# Designing a minibinder for a GNAT acetyltransferase

The target is a GNAT-family acetyltransferase from Streptomycetaceae, possibly one domain of a larger protein.

Target sequence: MRTAVVPLEDIFALRWAVLRTGMPRASAEYPEDARDDVFHVAAYDEAGEVRGCVTFFPDPVPGRDGLAYRFRGMGSAPEVRGRGFGAAALLAGLRECAARGADLAWCNGRVSAAGFYEHFGFARVGEEFQLSPSGPHHVFVTADLDRRVPGEDPAAGREVVVDRP

The binder is an 85-residue minibinder.

Starting sequence: ENLSIFYELARKILRYFEEGDLEEVEKYIPEFYPYAVEALSEEAFEMLHEVIDYLIENGNEEQREYIKDIKQGMEDFDNGGDQDQ

Here is the predicted structure of the unmutated complex.
Amino acid sequence: MRTAVVPLEDIFALRWAVLRTGMPRASAEYPEDARDDVFHVAAYDEAGEVRGCVTFFPDPVPGRDGLAYRFRGMGSAPEVRGRGFGAAALLAGLRECAARGADLAWCNGRVSAAGFYEHFGFARVGEEFQLSPSGPHHVFVTADLDRRVPGEDPAAGREVVVDRP
Amino acid sequence: ENLSIFYELARKILRYFEEGDLEEVEKYIPEFYPYAVEALSEEAFEMLHEVIDYLIENGNEEQREYIKDIKQGMEDFDNGGDQDQ
């Protein structure tokens, strides 16, 4: 698995396939895609296929100062859903926001995923709200844009010895 | 690739499941994610899905539905959607 900041054309087919299934191509275009300050992130499998995507653009958090990026269009291919391709694109996007001098990143996120957002350093802001048909949501905000995993060193996880005959 | 943190998390999840503490299982499944994503480890995610499949296969009806709800939250995170509607 690897990630890169990419042009829209590199992730558009995945966005269309998973978020606008069976709809016209134009329905997968976001107004923000035309902005000079938008960026997109792809996550690739080992075969080099795009399996995860997300789009970021500057958008203020209501009531908060500083440069904030909002993200949307976070998707993963159905055959690898829940295997971290969307999340990998998100993490790479947060680091790109940091490189661009952002103070905050945020989204409208499903409450069903709150534990996962919180483990990536996001906190809920404001009241829960309903989006039909996708259900209950919160605004999730983080200032921890160059996040490293807290606790145990990932390199320590790489020290597990494979048994030998 | 070095997988010791993932084995530790998996053992913890399995232990809480055997104790019937589904709230702790729900707490520790998302902890897998930041470590696996930071490592860009497809093998770690394969291990997580093996653990989840084990819990679903070995749970009673109530436990199985609880774990399926956690799995849905994981998929909802990884496929967050338009996030503007």
């Amino acid at each position: 698995m690897r990630t890169a900041v990419v042009p829209l054309e590199d992730i558009f087919a995945l966005r269309w396939a998973v978020l606008r299934t069976g709809m016209p191509r134009a329905s997968a275009e976001y107004p923000e895609d035309a902005r000079d300050d938008v960026f997109h992130v792809a996550a690739y499998d080992e075969a080099g296929e795009v399996r995860g995507c997300v789009t970021f653009f500057p958008d203020p958090v209501p009531g908060r100062d500083g440069l904030a990026y909002r993200f949307r269009g976070m998707g993963s291919a159905p055959e690898v859903r829940g295997r971290g391709f969307g999340a990998a694109a998100l993490l790479a996007g947060l680091r790109e926001c940091a490189a661009r001098g952002a103070d905050l990143a945020w989204c409208n996120g499903r409450v069903s995923a709150a534990g996962f957002y919180e483990h990536f350093g996001f906190a809920r802001v404001g009241e829960e709200f309903q989006l039909s048909p996708s259900g209950p949501h919160h605004v999730f905000v983080t200032a921890d844009l160059d996040r490293r995993v807290p606790g145990e060193d990932p390199a320590a996880g790489r020290e597990v010895v494979v048994d030998r005959p | 690739e070095n997988l010791s943190i993932f084995y530790e998390l998996a053992r913890k999840i399995l232990r809480y499941f055997e104790e019937g503490d589904l709230e702790e299982v729900e707490k520790y499944i998302p902890e897998f994610y930041p470590y696996a994503v930071e490592a860009l480890s497809e093998e770690a995610f394969e291990m997580l899905h093996e653990v989840i499949d084990y819990l679903i296969e070995n749970g009673n009806e109530e436990q199985r539905e609880y774990i399926k709800d956690i799995k849905q939250g994981m998929e909802d995170f990884d496929n967050g959607g338009d996030q503007d509607q």

The site includes the target's glycine-rich loop around G82, the helices bearing A87 and F116, and the strands bearing R72 and N108. The binder meets it with helices 2, 3 and 4 and its tail.

All structures and outcomes here are computed, and none is confirmed by experiment. Each variant is built on the current lead, the best design so far, and compared with it.

## Helices 3 and 4

Binder D76, in helix 4, packs against target R110, forms a salt bridge with it and hydrogen-bonds to S112. If the budget covers only gains in binding, does D76Y qualify?

Prediction: It doesn't; binding falls sharply. The tyrosine lies against R110 and S112 but makes neither polar bond, and binder G81 loses its backbone bonds to target G73 and M74. A bulky ring probably fits badly here and disturbs the tail.

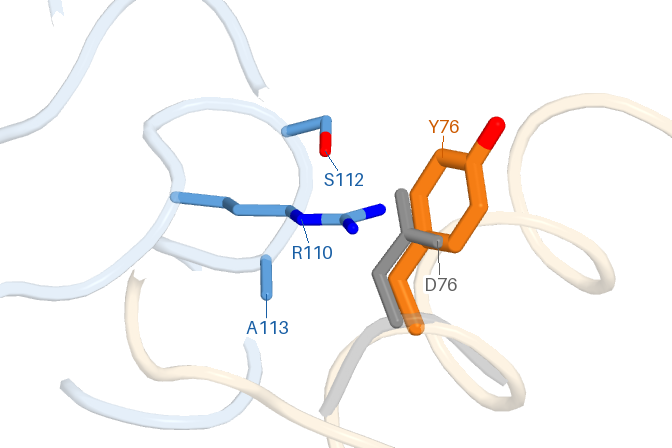
D76Y beside target R110, S112 and A113, with the old side chain gray, the new one orange and target residues blue. Dashes in these pictures mark polar contacts in a single prediction; the text counts only contacts that most of the models share.

Binder S4, in helix 1, has no steady target contact, while F45, in helix 3, rests on target M1, R83 and G84. Which way does affinity move with S4L/F45D?

Prediction: Downward. L4 stays clear of the target, and D45 trades the ring's packing for a salt bridge with R83. This spot may prefer a nonpolar side chain, though the two edits are not separated.

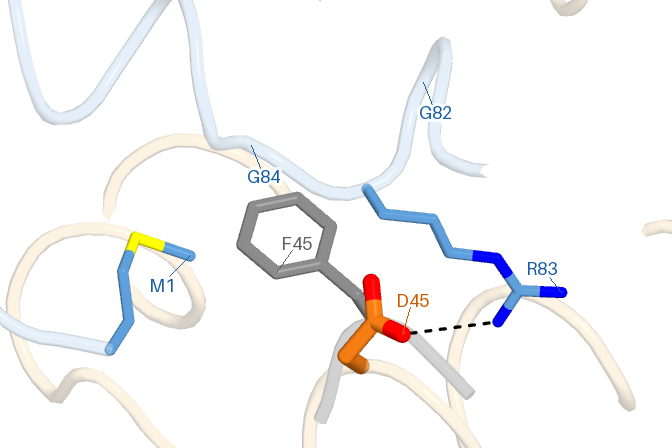
F45D with target M1, G82, R83 and G84.

Binder E46, in helix 3, only grazes target R83, and D76 engages R110 and S112. What is the verdict on E46M/D76S?

Prediction: Unfavourable, with much weaker binding. M46 finds no steady partner. S76 keeps the hydrogen bond to S112 but loses R110 altogether. Serine may be too short, although E46M could share the blame.

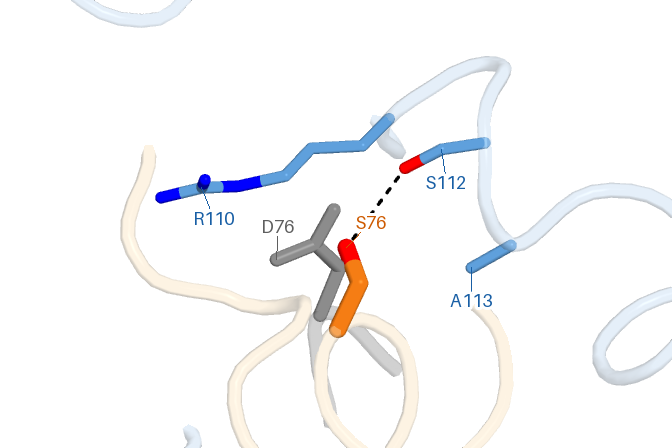
D76S with target R110, S112 and A113.

## Helix 2 and its neighbours

Binder P30, in helix 2, sits on target G115, F116 and H119, and F45 lies against M1, R83 and G84. Does P30I/F45M make a better binder?

Prediction: Yes, it does, and this variant becomes the current lead. I30 covers the same target residues as proline, while M45 keeps only R83. Isoleucine may fill its patch better, or flexible methionine may settle more easily along the arginine. Neither edit can be credited alone.

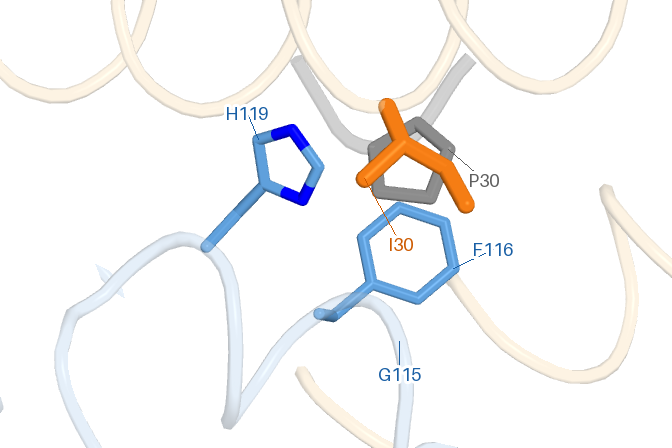
P30I with target G115, F116 and H119.

In the current lead, binder E38 in helix 2 leans on target L91. Is E38Q a good or bad idea for binding?

Prediction: Neither, really; binding holds steady. The glutamine rests on target V149 instead, which suggests that the negative charge contributes little.

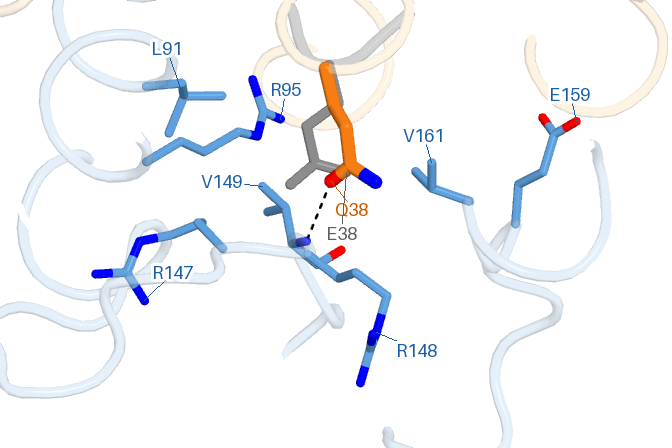
E38Q with target residues including L91, R95 and V149.

## The tail and the glycine-rich loop

Binder Q83, in the tail, brushes target R20, L131 and S134 in the current lead. Does Q83R earn a place in a budget reserved for improvements?

Prediction: It doesn't; binding is flat. Arginine only skims target L131, S132 and P133, so its charge apparently finds no useful partner.

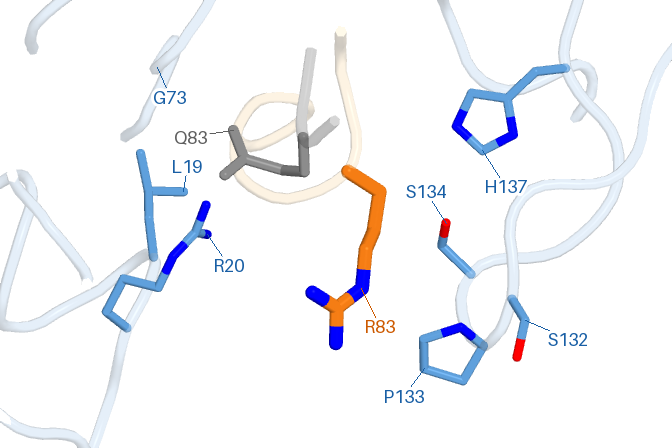
Q83R with target residues including R20, S132, P133 and S134.

Binder D78, at the end of helix 4, hydrogen-bonds to target S76 and to the backbone from G82 through A87. In which direction does D78Q move affinity?

Prediction: Downward. Glutamine makes only glancing contacts, including target M74, S76 and R81, and binder G81 loses its backbone bond to M74. The longer side chain is probably too large for the niche in this loop.

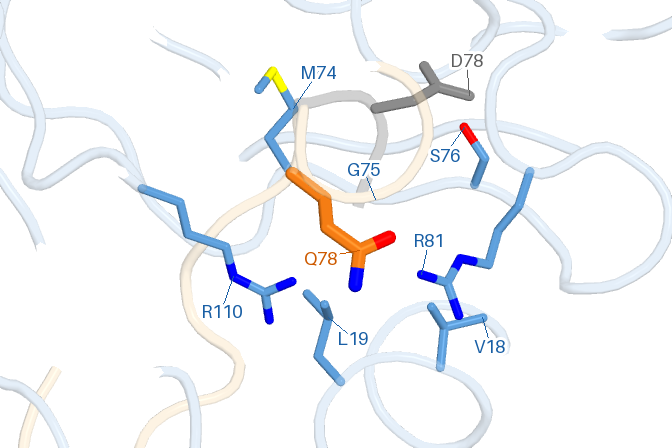
D78Q, with the old binder laid onto the new pose, near target M74, G75, S76 and R81.

Binder E75, in helix 4, and N79, just beyond it, both touch target R81, and N79 also bonds to the backbone of S76. What is the verdict on E75Q/N79S?

Prediction: Neutral, with binding essentially unchanged. Both replacements keep those contacts, and S79 also touches target G75. The exact polar groups seem to matter little.

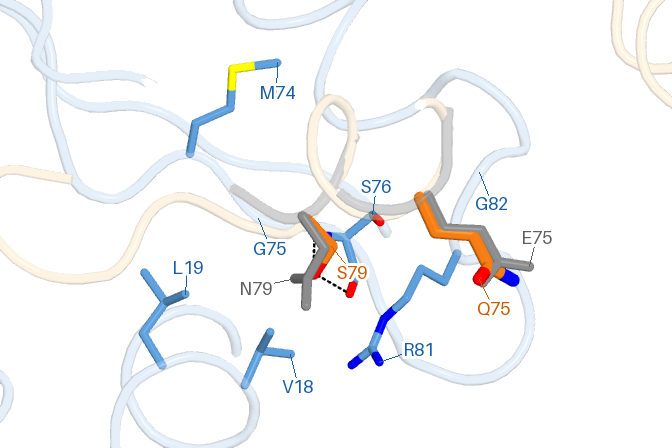
E75Q/N79S with target residues including G75, S76 and R81.

Back in helix 3, binder E46 forms a salt bridge with target R83 in the current lead. Does E46F improve the binder?

Prediction: No, it binds much the same. The ring hardly reaches R83, so the salt bridge appears dispensable, as surface ion pairs often are.

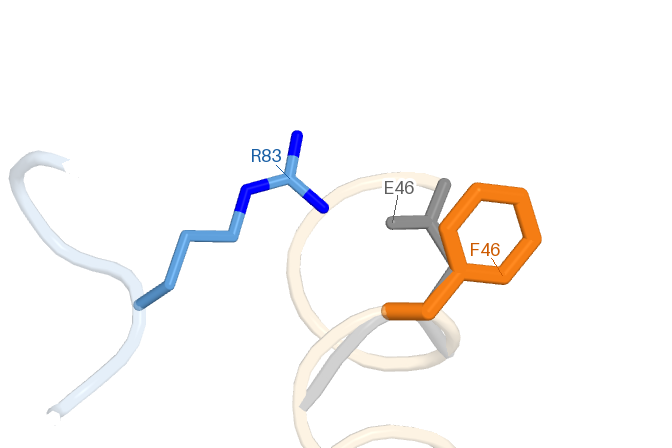
E46F with target R83.

Binder I30 covers target G115, F116 and H119, while D78 bonds to S76 and the glycine-rich loop. Is I30L/D78S a good idea or a bad one?

Prediction: Neither; binding holds steady. Leucine keeps the same partners. S78 retains backbone bonds with target S76 but gives up the loop network. Unless leucine masks a loss, that network is less essential than it looks, and size better explains the trouble with glutamine.

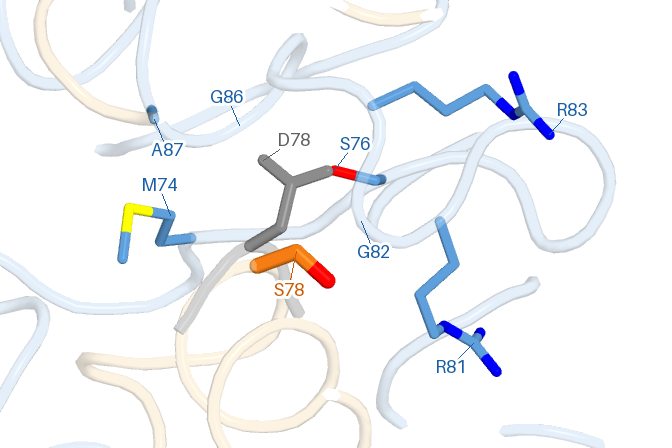
D78S with target residues including S76, G82, G86 and A87.

## The helical patch and its edges

Binder I30 lies on target G115, F116 and H119, and the last residue, Q85, lightly touches the stretch from L131 to S134. With funds only for stronger binders, does I30V/Q85L qualify?

Prediction: It doesn't; binding stays level. Valine keeps F116 and H119 but loses G115, and L85 merely brushes target R70, N108, F129 and L131. Position 30 seems to accept several aliphatic side chains.

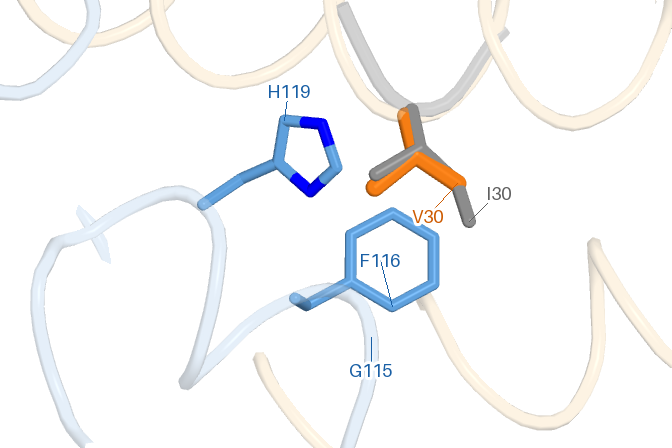
I30V with target G115, F116 and H119.

Binder P34, in helix 2, rests against target F120. Where does affinity go with P34Y?

Prediction: Upward, and this variant takes over as the current lead. Tyrosine contacts both H119 and F120. Elsewhere, binder E31 regains target H119 and Q83 engages R72 and N108. The ring likely covers this aromatic patch more fully, and removing a proline may also steady the helix.

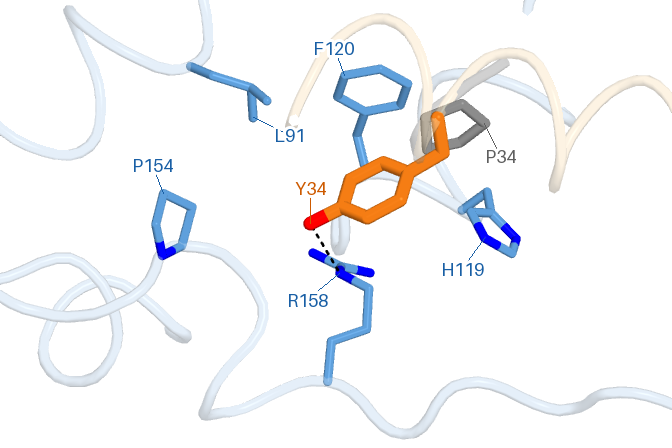
P34Y with target residues including L91, H119 and F120.

Binder E18, in helix 1, has no lasting target contact, and E38 now barely reaches target L91. What is the verdict on E18K/E38L?

Prediction: Neutral; binding is about the same. K18 also stays off the target, while L38 packs against L91 and P150. The added nonpolar contact brings no evident gain, perhaps because it lies at the rim.

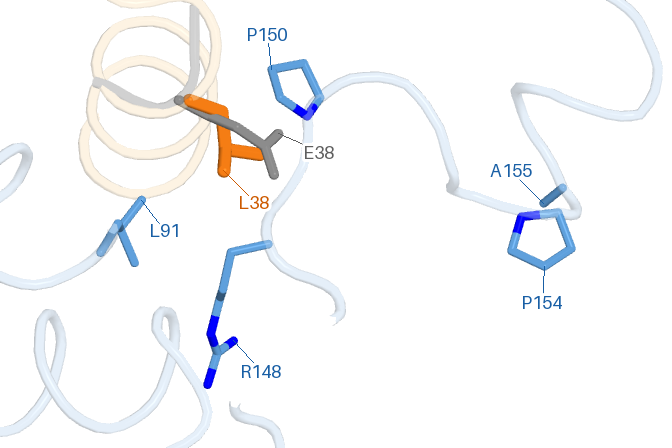
E38L with target residues including L91, R148 and P150.

Binder E42, in helix 3, touches target M1, D45 and F85 and bonds to the backbones of M1 and E46, close to the negative charge of target E46. Does E42N make a better binder?

Prediction: No, it is much the same. Asparagine keeps just a hydrogen bond to target E46. Relief from charge repulsion may offset the lost packing.

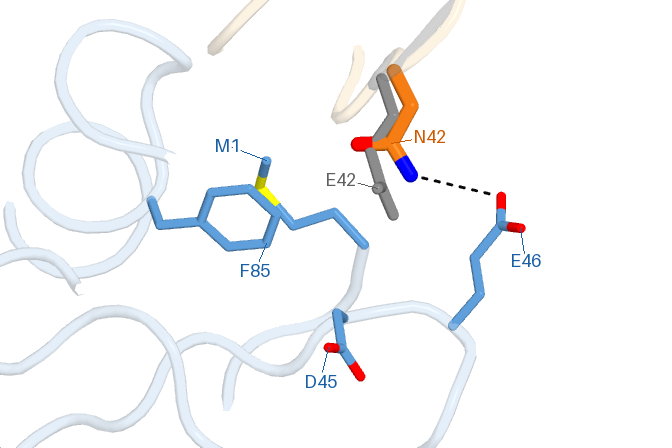
E42N with target M1, D45, E46 and F85.

Binder E31, in helix 2, touches target H119, while D76 still pairs with R110 and bonds to S112. Is E31M/D76N good or bad for binding?

Prediction: Neither, really; binding holds. M31 keeps H119. N76 loses the salt bridge but still packs on R110 and bonds to S112, a combination that neither tyrosine nor serine achieves. Shape and hydrogen bonding therefore seem to matter more than charge here.

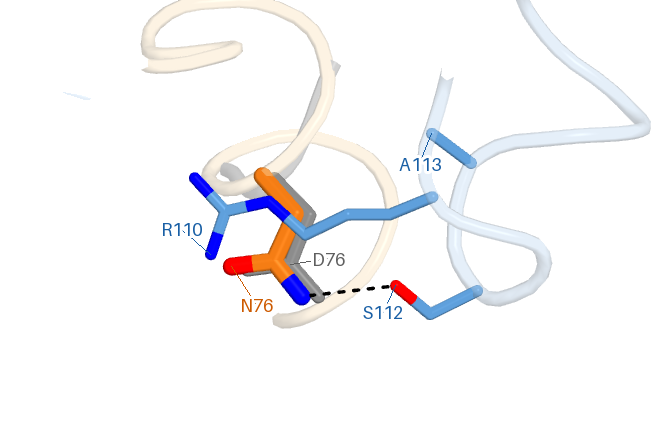
D76N with target R110, S112 and A113.

Binder Y33, in helix 2, nestles among target G84, A87, F116 and F120. If only improvements are funded, does Y33R make the cut?

Prediction: It doesn't; binding goes down. Arginine retains only F116, and nearby binder V37 loses target L91 and F120. A flexible, charged side chain is probably a poor substitute for a ring on this largely nonpolar surface.

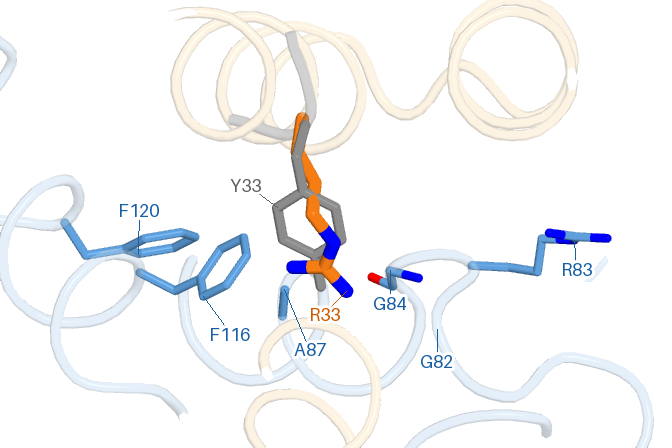
Y33R with target residues including G84, A87, F116 and F120.

## The whole interface

The best design carries P30I/P34Y/F45M and is predicted to bind far better than the starting design, with a confidently modelled interface.

Final sequence: ENLSIFYELARKILRYFEEGDLEEVEKYIIEFYYYAVEALSEEAMEMLHEVIDYLIENGNEEQREYIKDIKQGMEDFDNGGDQDQ

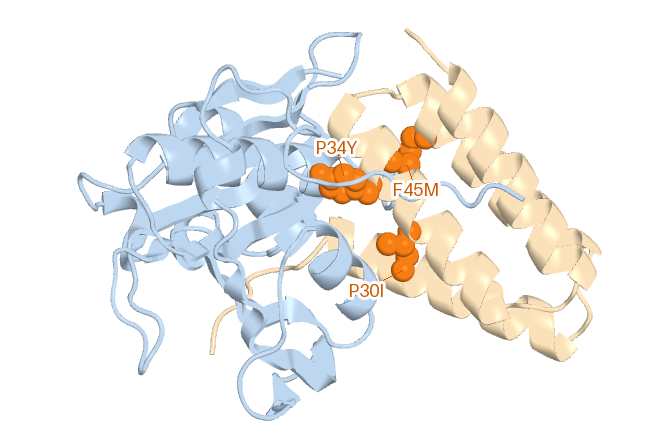
The final complex, with the target pale blue, the binder pale orange and side chains that differ from the start as orange spheres.

## What this target wants

The predictions favor nonpolar coverage of target A87, F116, H119 and F120. On the binder, that means aromatic rings at 33 and 34 and isoleucine, leucine or valine at 30. Methionine at 45 lies against target R83, though its benefit is not separated from that of I30.

Binder V37 and F77 also pack into the nonpolar surface, while G80, G81, D82 and D84 fasten the tail through backbone bonds and salt bridges to target arginines. These residues are never edited, so their importance is inferred from contacts alone.

In helix 4, the models favor compact polar side chains: aspartate or asparagine at 76 to reach both target R110 and S112, and aspartate or serine at 78. The tested edits at binder 31, 38, 42, 75, 79, 83 and 85, like E46F, leave predicted binding about level.

The predictions argue against tyrosine at binder 76, glutamine at 78 and arginine at 33. Serine at 76 and aspartate at 45 are also best avoided, though each is seen only alongside another edit.